The target is alanine acetyltransferase from Streptomyces.

Target sequence: MPDEITLRPVTADDLDLFDREFNGPEGSGPYQWFGFGSSAGLRRQFAETGLLGADGGVLSVAEAGRTVGRVEWFAGTWGRPATSTCWTLAIGLAPAARGRGTGTRAQRLLAEYLFSHTRAERLQAWTDCANLAEQRALEKAGFVREGVLRSAQWRGGRWHDQVIFSMLRSEWPGGAQG

Starting minibinder: SDYTEEYPGENLEELIDLLEYALDIIDNPDKYGFNEENIEAVDFHREALKEAIKEAKARLAAEQ

Folding the sequences together gives this model.
Amino acid sequence: MPDEITLRPVTADDLDLFDREFNGPEGSGPYQWFGFGSSAGLRRQFAETGLLGADGGVLSVAEAGRTVGRVEWFAGTWGRPATSTCWTLAIGLAPAARGRGTGTRAQRLLAEYLFSHTRAERLQAWTDCANLAEQRALEKAGFVREGVLRSAQWRGGRWHDQVIFSMLRSEWPGGAQG
Amino acid sequence: SDYTEEYPGENLEELIDLLEYALDIIDNPDKYGFNEENIEAVDFHREALKEAIKEAKARLAAEQ
């Protein structure tokens, strides 16, 4: 019996969950631990905008009505910002929610959200070459592997290669009907 | 996130899919854009993957 996965606006309680789950090496995991950070800036932005803006946003991932993680998007560009903005995506799931297809479904829902509500032609994401679970989740969500970005991410005292994926608007099936 | 340590095993089909994906990458690195230098980041042993796949498939069959 598959649990329903939805994306929804971040709540104040969700911010507390994110602080507990994603501000440490165990919760962030080996591929997303970049050191401790403060949530003060994020909480100010939440109070001002709900973490939804023209240049990016955050939505909570809910499983059967309970927040289990978040998805994010940020403006990126391979050309001039005025003509060439695309969305760079990120996802973080609490450890207990990993390994059951939630990441694939959340990324699929985020793609639908962004293609429905923005004019972006391209969505993109990258993950560690060793992070096979995320690479597989992106492929299952319909993203296309584009290649390896060499020495692209400093983490744990050394540079790590990243695999970059993308989805173009023409590759998105226009909704849930696929 | 860290697949092997954090995968609960309660979804054997997802586990098998991921393990077979890892094995395919190790067997066919150029298909996935890997070379000798960056395939090293994929810290899996072929024989350990084969054993894990065999065990996971046996557990799945026993549950059905």

Every structure and effect described here is computed rather than measured, with each outcome resting on how a model rates the predicted interface.

What happens when the binder takes two mutations, tyrosine 21 to histidine in helix 1 and valine 42 to tryptophan in helix 2?

Prediction: The variant ranks far lower than the starting design, which remains the running best. Tyr21 lies against the target's Gln135, Arg136 and Glu139 and hydrogen-bonds to Glu139 and Arg145, while Val42 rests on the target's Leu132. The variant has no reliable pose. Histidine may be too short for those bonds, or tryptophan too bulky.

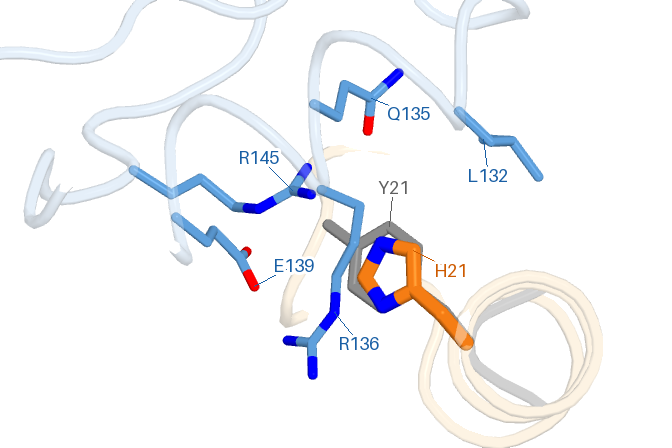
Tyrosine 21 to histidine, laid onto the earlier pose near the target's Gln135, Arg136, Glu139 and Arg145, with the old side chain gray, the new one orange and target residues blue. These views use one predicted model apiece and draw its polar contacts as dashes; the description keeps to bonds found in a majority of the models.

How does glutamate 14 to arginine, in helix 1, fare?

Prediction: This variant is predicted to bind more weakly. Glu14 forms a salt bridge with the target's Lys140 and leans on its Arg100. The new complex is uncertain, but a positive charge between two positive neighbors would probably replace attraction with repulsion.

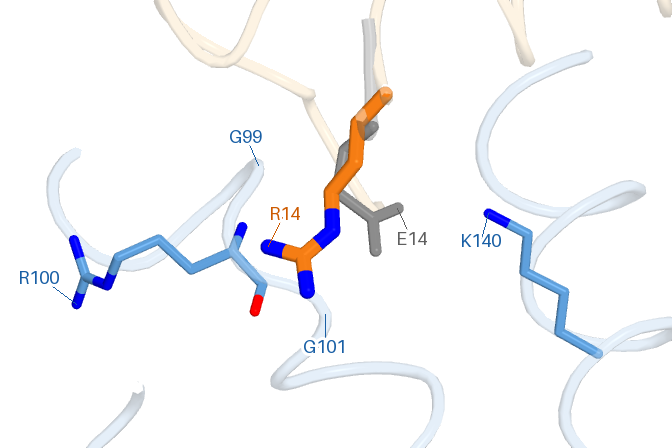
Glutamate 14 to arginine, with the target's Arg100 and Lys140.

What about leucine 18 to isoleucine in helix 1, with phenylalanine 44 to serine in a loop?

Prediction: The pair ranks lower. Both original residues cover the target's Leu132, and Leu18 also touches its Ala133. Serine gives up a hydrophobic ring and isoleucine branches closer to the backbone, so either could loosen the fit, though no dependable pose shows how.

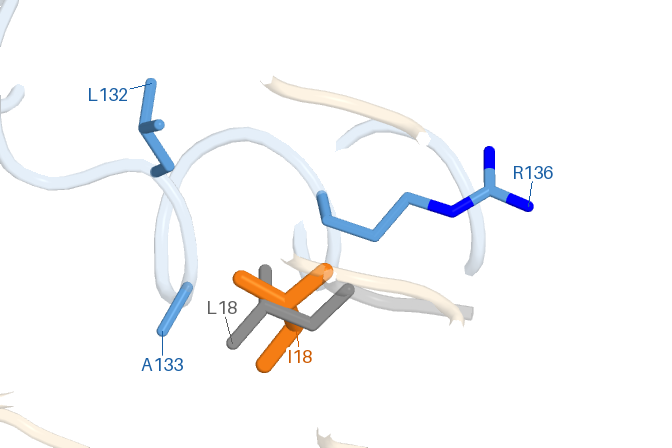
Leucine 18 to isoleucine, beside the target's Leu132 and Ala133.

What does alanine 22 to glutamate do in helix 1?

Prediction: Predicted affinity falls sharply. Ala22 only grazes the target's Leu132, and the variant cannot be placed with confidence. A longer, charged side chain probably sits poorly at the edge of this hydrophobic patch, and it might also disturb the binder's own fold.

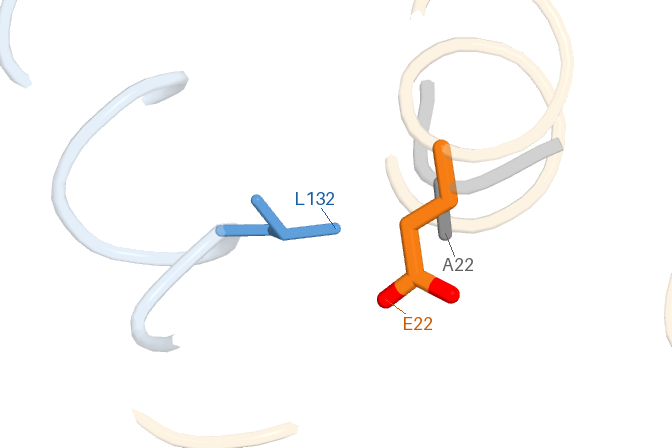
Alanine 22 to glutamate, next to the target's Leu132.

What follows from aspartate 2 to tryptophan, in the binder's opening loop?

Prediction: The rank is about the same. Asp2 just brushes the target's Tyr31, whereas tryptophan settles against the target's Gln32, Leu89 and Ala90. Both it and the binder's Tyr3 gain backbone hydrogen bonds to Gln32. The added contacts bring no clear benefit, perhaps because this tail is mobile, and the mutation is not kept.

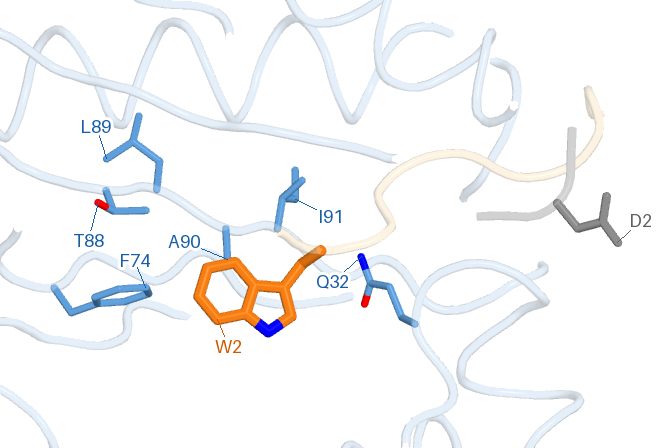
Aspartate 2 to tryptophan near the target's Gln32, Leu89 and Ala90, with the old binder laid onto the new pose.

How do tyrosine 7 to tryptophan, in the same loop, and valine 42 to tyrosine work together?

Prediction: Predicted affinity holds roughly level. Tyr7 rests on the target's Gly99, but its replacement only skims the target's Leu132. Tyr42 keeps valine's contact with Leu132 and adds a hydrogen bond to the backbone of the target's Cys129. Elsewhere, the binder's Asn38 gains a bond to the target's Asp161, while its Ile25 leaves Leu132. Gains and losses may cancel, and position 42 appears to have room for a ring.

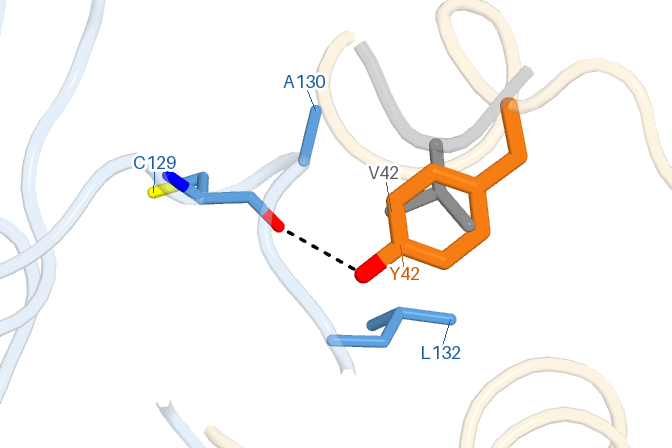
Valine 42 to tyrosine, with the target's Cys129, Ala130 and Leu132.

What comes of aspartate 17 to alanine in helix 1, plus alanine 41 to valine in helix 2?

Prediction: The variant is predicted to bind much more weakly, and its pose is unresolved. Asp17 makes salt bridges to the target's Arg136 and Lys140, which alanine cannot form. Ala41 sits lightly against the target's Cys129 and Ala130, where valine might be crowded. Either mutation could be responsible.

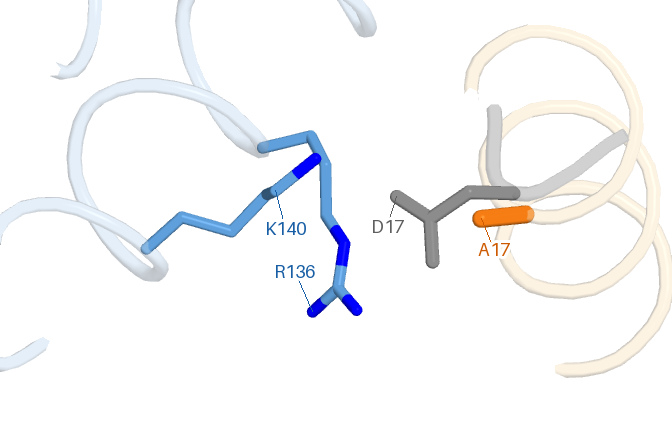
Aspartate 17 to alanine, laid onto the earlier pose by the target's Arg136 and Lys140.

What is the effect of tyrosine 3 to arginine in the opening loop?

Prediction: The rank hardly moves. Tyr3 makes only glancing contact with the target's Ala133, and arginine finds no lasting partner. The binder's Asn11 picks up the target's Arg100, while its Glu6 loses a salt bridge to the target's Arg98, suggesting that the loop can rearrange at little cost.

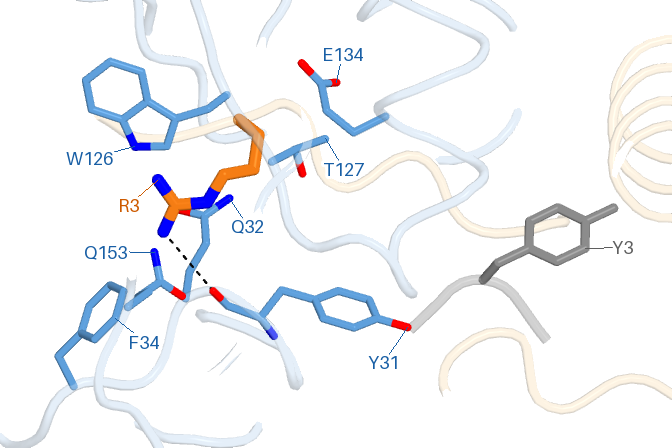
Tyrosine 3 to arginine near the target's Tyr31, Gln32 and Trp126, with the old binder laid onto the new pose.

How about phenylalanine 34 to valine, in the loop between helices 1 and 2?

Prediction: Predicted affinity falls. Phe34 lays its ring against the target's Cys129. Valine is also hydrophobic but may be too short to fill that space, an inference the variant's uncertain pose cannot confirm.

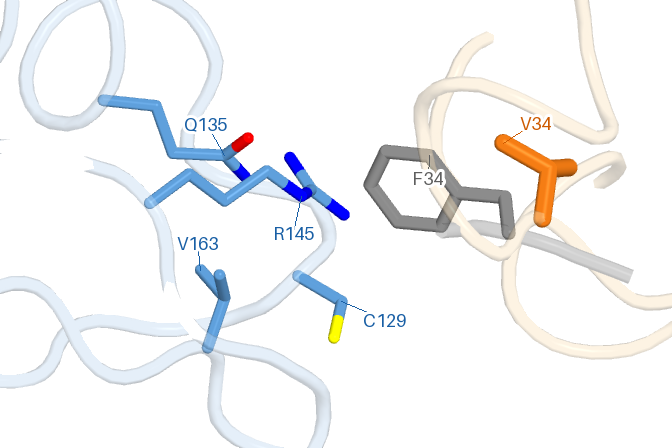
Phenylalanine 34 to valine, among the target's Cys129, Gln135, Arg145 and Val163.

Where do serine 1 to asparagine, at the binder's tip, and tyrosine 21 to alanine leave the design?

Prediction: It ranks far lower, with no trustworthy pose. Ser1 has no regular partner on the target, whereas alanine at 21 removes both a broad ring and the hydroxyl that can bond to the target's Glu139 and Arg145. That makes Tyr21 the likelier cause, although it is not changed alone.

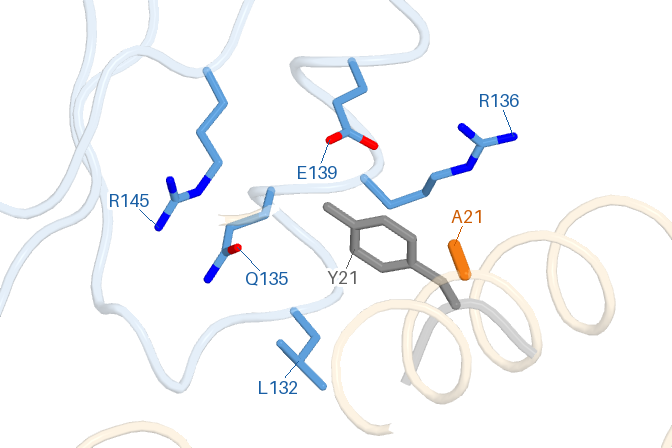
Tyrosine 21 to alanine, facing the target's Gln135, Arg136, Glu139 and Arg145.

What results from serine 1 to threonine with aspartate 17 to asparagine?

Prediction: The variant is predicted to bind more weakly, and its placement is unclear. Ser1 has no stable contact to lose. Asparagine keeps roughly the shape of Asp17 but lacks the charge that pairs with the target's Arg136 and Lys140. Both variants that neutralize this position rank lower, which points to the charge, though each carries a second mutation.

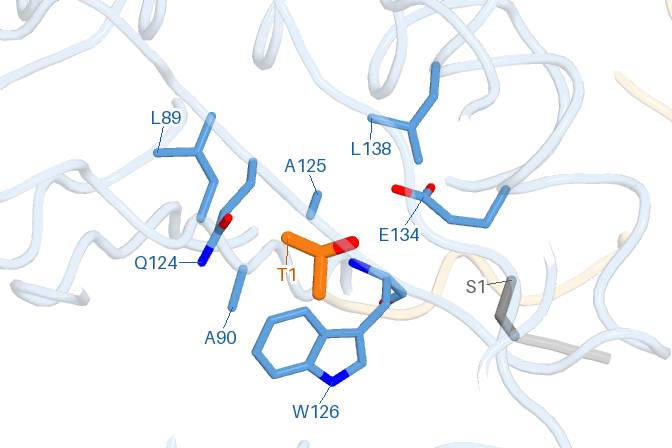
Serine 1 to threonine, laid onto the earlier pose near the target's Leu89, Trp126 and Glu134.

What does tyrosine 3 to phenylalanine change?

Prediction: Predicted affinity is essentially unchanged. The pose shifts, and the ring goes from brushing the target's Ala133 to brushing its Tyr31, Asn131 and Ala133. With such faint contact either way, the hydroxyl seems dispensable.

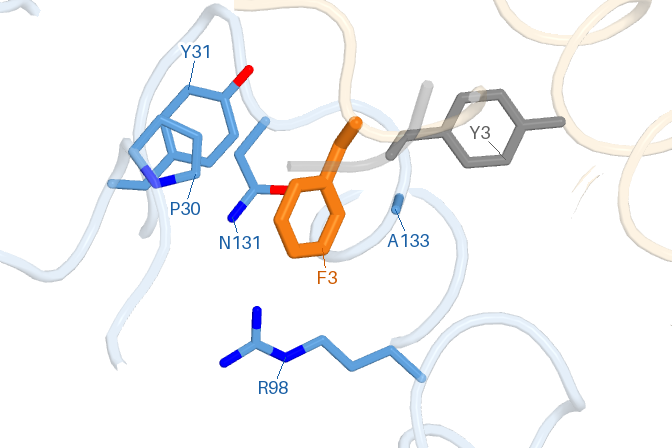
Tyrosine 3 to phenylalanine, with the target's Tyr31, Asn131 and Ala133.

How does the design respond to glutamate 37 to arginine in helix 2?

Prediction: Predicted affinity rises sharply, and this variant becomes the running best. Glu37 has no consistent target contact, but arginine forms a salt bridge with the target's Asp161. Nearby, the binder's Phe34 extends its packing to the target's Val148 and Val163, and Asn38 meets the target's Cys129.

The charge reversal probably turns an unfavorable approach to Asp161 into an anchor, helping seat the neighboring loop. The gain comes despite losing the binder's Glu6 salt bridge to Arg98 and its Tyr32 backbone hydrogen bond to Arg145.

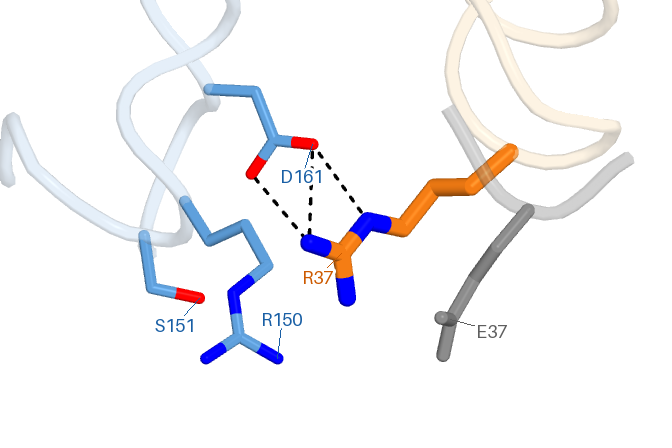
Glutamate 37 to arginine, with the target's Arg150, Ser151 and Asp161.

With Arg37 carried forward, what do glutamate 14 to methionine and leucine 18 to arginine do?

Prediction: The variant ranks far lower than the running best and finds no convincing pose. Methionine cannot replace Glu14's salt bridge to the target's Lys140. Arginine brings a charge to where Leu18 covers the target's hydrophobic Leu132 and Ala133. Both are plausible costs, and their shares cannot be separated.

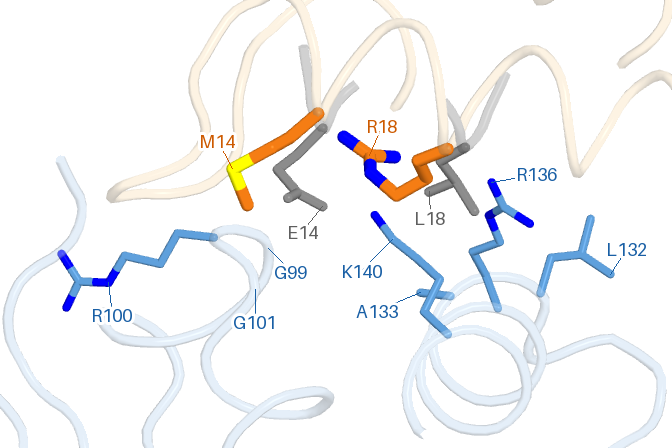
Glutamate 14 to methionine and leucine 18 to arginine, near the target's Arg100, Leu132, Ala133 and Lys140.

What happens with two loop mutations, threonine 4 to isoleucine and phenylalanine 34 to tyrosine?

Prediction: Together they rank lower. Position 4 loses its faint contacts with the target's Arg98, Ala133 and Glu134. In a shifted pose, Tyr34 still touches the target's Cys129 and hydrogen-bonds to its backbone and to Gln135, but it no longer packs against Val148 and Val163. The binder's Tyr32 and Arg37 also gain hydrogen bonds, while Asn38 leaves Cys129. The new bonds may not repay the lost hydrophobic packing, though Ile4 could contribute too.

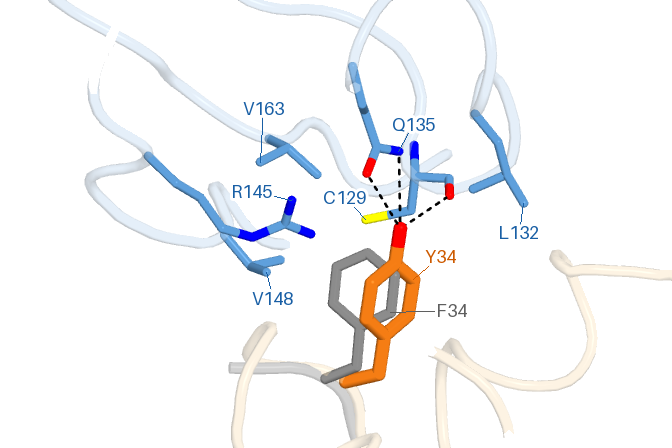
Phenylalanine 34 to tyrosine, among the target's Cys129, Gln135, Val148 and Val163.

How does tyrosine 3 to phenylalanine fare with Arg37 present?

Prediction: It ranks about level with the running best. Here Tyr3 lies against the target's Gln32 and hydrogen-bonds to it, whereas phenylalanine holds no steady contact. The binder's Asn38 also slips off the target's Cys129. Neither contact appears to count for much.

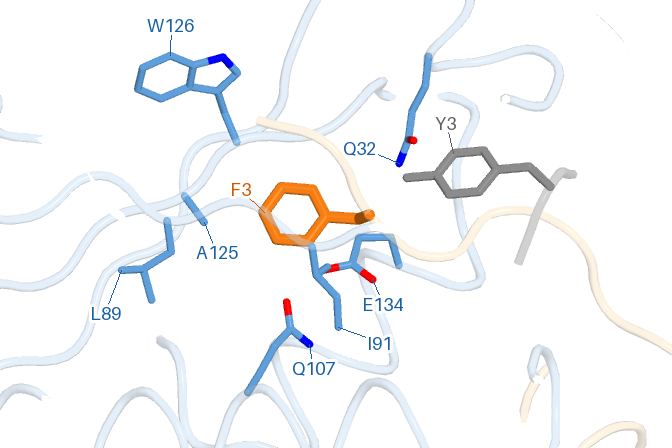
Tyrosine 3 to phenylalanine near the target's Gln32, Leu89 and Trp126, with the old binder laid onto the new pose.

What about isoleucine 25 to glutamine in helix 1, with alanine 41 to leucine?

Prediction: Predicted affinity falls steeply, and the pose becomes unreliable. Ile25 helps cover the target's Leu132, a job that polar glutamine is likely to do poorly. Ala41 only grazes the target's Ala130, yet there may be little room for leucine. Both variants that enlarge position 41 rank far lower, but neither isolates it.

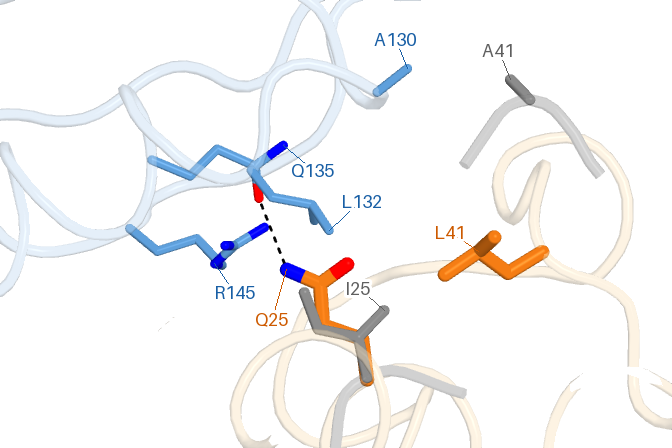
Isoleucine 25 to glutamine and alanine 41 to leucine, near the target's Ala130 and Leu132.

What do glutamate 10 to tyrosine and asparagine 11 to glutamate do in the loop before helix 1?

Prediction: The variant is predicted to bind more tightly and becomes the running best. Glu10 has no settled contact, but tyrosine lies against the target's Arg98 and Gly99. Glu11 keeps asparagine's contact with the target's Arg100 and adds a backbone-to-backbone hydrogen bond with Gly99. The pose shifts, and the binder's Asn38 leaves the target's Cys129. The pair seems to fasten the binder's loop to the target's, though neither mutation can be credited alone.

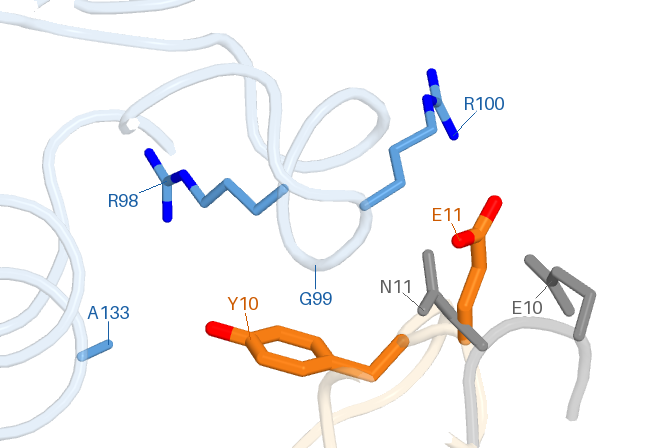
Glutamate 10 to tyrosine and asparagine 11 to glutamate, along the target's Arg98, Gly99 and Arg100.

That variant is the overall best. It carries Tyr10, Glu11 and Arg37, has a confidently predicted interface and ranks far higher than the starting design.

Final sequence: SDYTEEYPGYELEELIDLLEYALDIIDNPDKYGFNERNIEAVDFHREALKEAIKEAKARLAAEQ

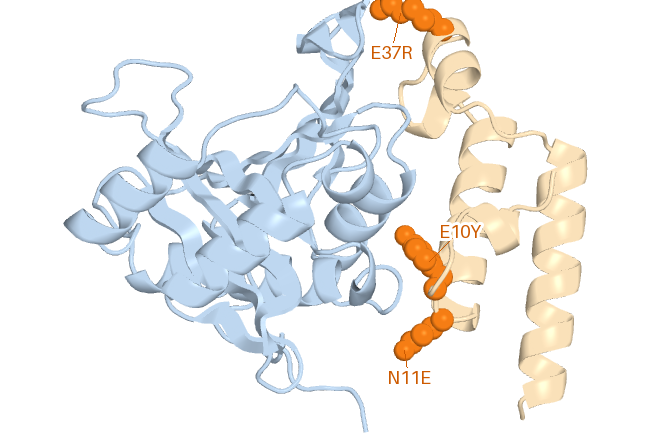
The whole final complex, with the target pale blue, the binder pale orange and the side chains that differ from the start as orange spheres.

The predictions favor a binder that surrounds the target's Leu132 with hydrophobic side chains, here Leu18, Ile25, Val42 and Phe44. Beside them, the binder's Tyr21 supplies a ring and hydrogen bonds to the target's Glu139 and Arg145, and its Phe34 fits against Cys129, Val148 and Val163.

Around that center, the predictions favor matched charges: acidic residues at binder positions 14 and 17 for the target's Lys140 and Arg136, and arginine at 37 for its Asp161, the clearest single gain. Tyr10 and Glu11 together extend the interface along the target's loop from Arg98 to Arg100.

The predictions argue against a positive charge at binder position 14, glutamate at 22 and valine at 34. Less certainly, since these mutations come in pairs, they disfavor neutralizing Asp17, shrinking Tyr21, enlarging Ala41, adding a hydroxyl to Phe34 or placing polar side chains against the target's Leu132. Mutations at binder positions 2 and 3 make little predicted difference, even when they add contacts.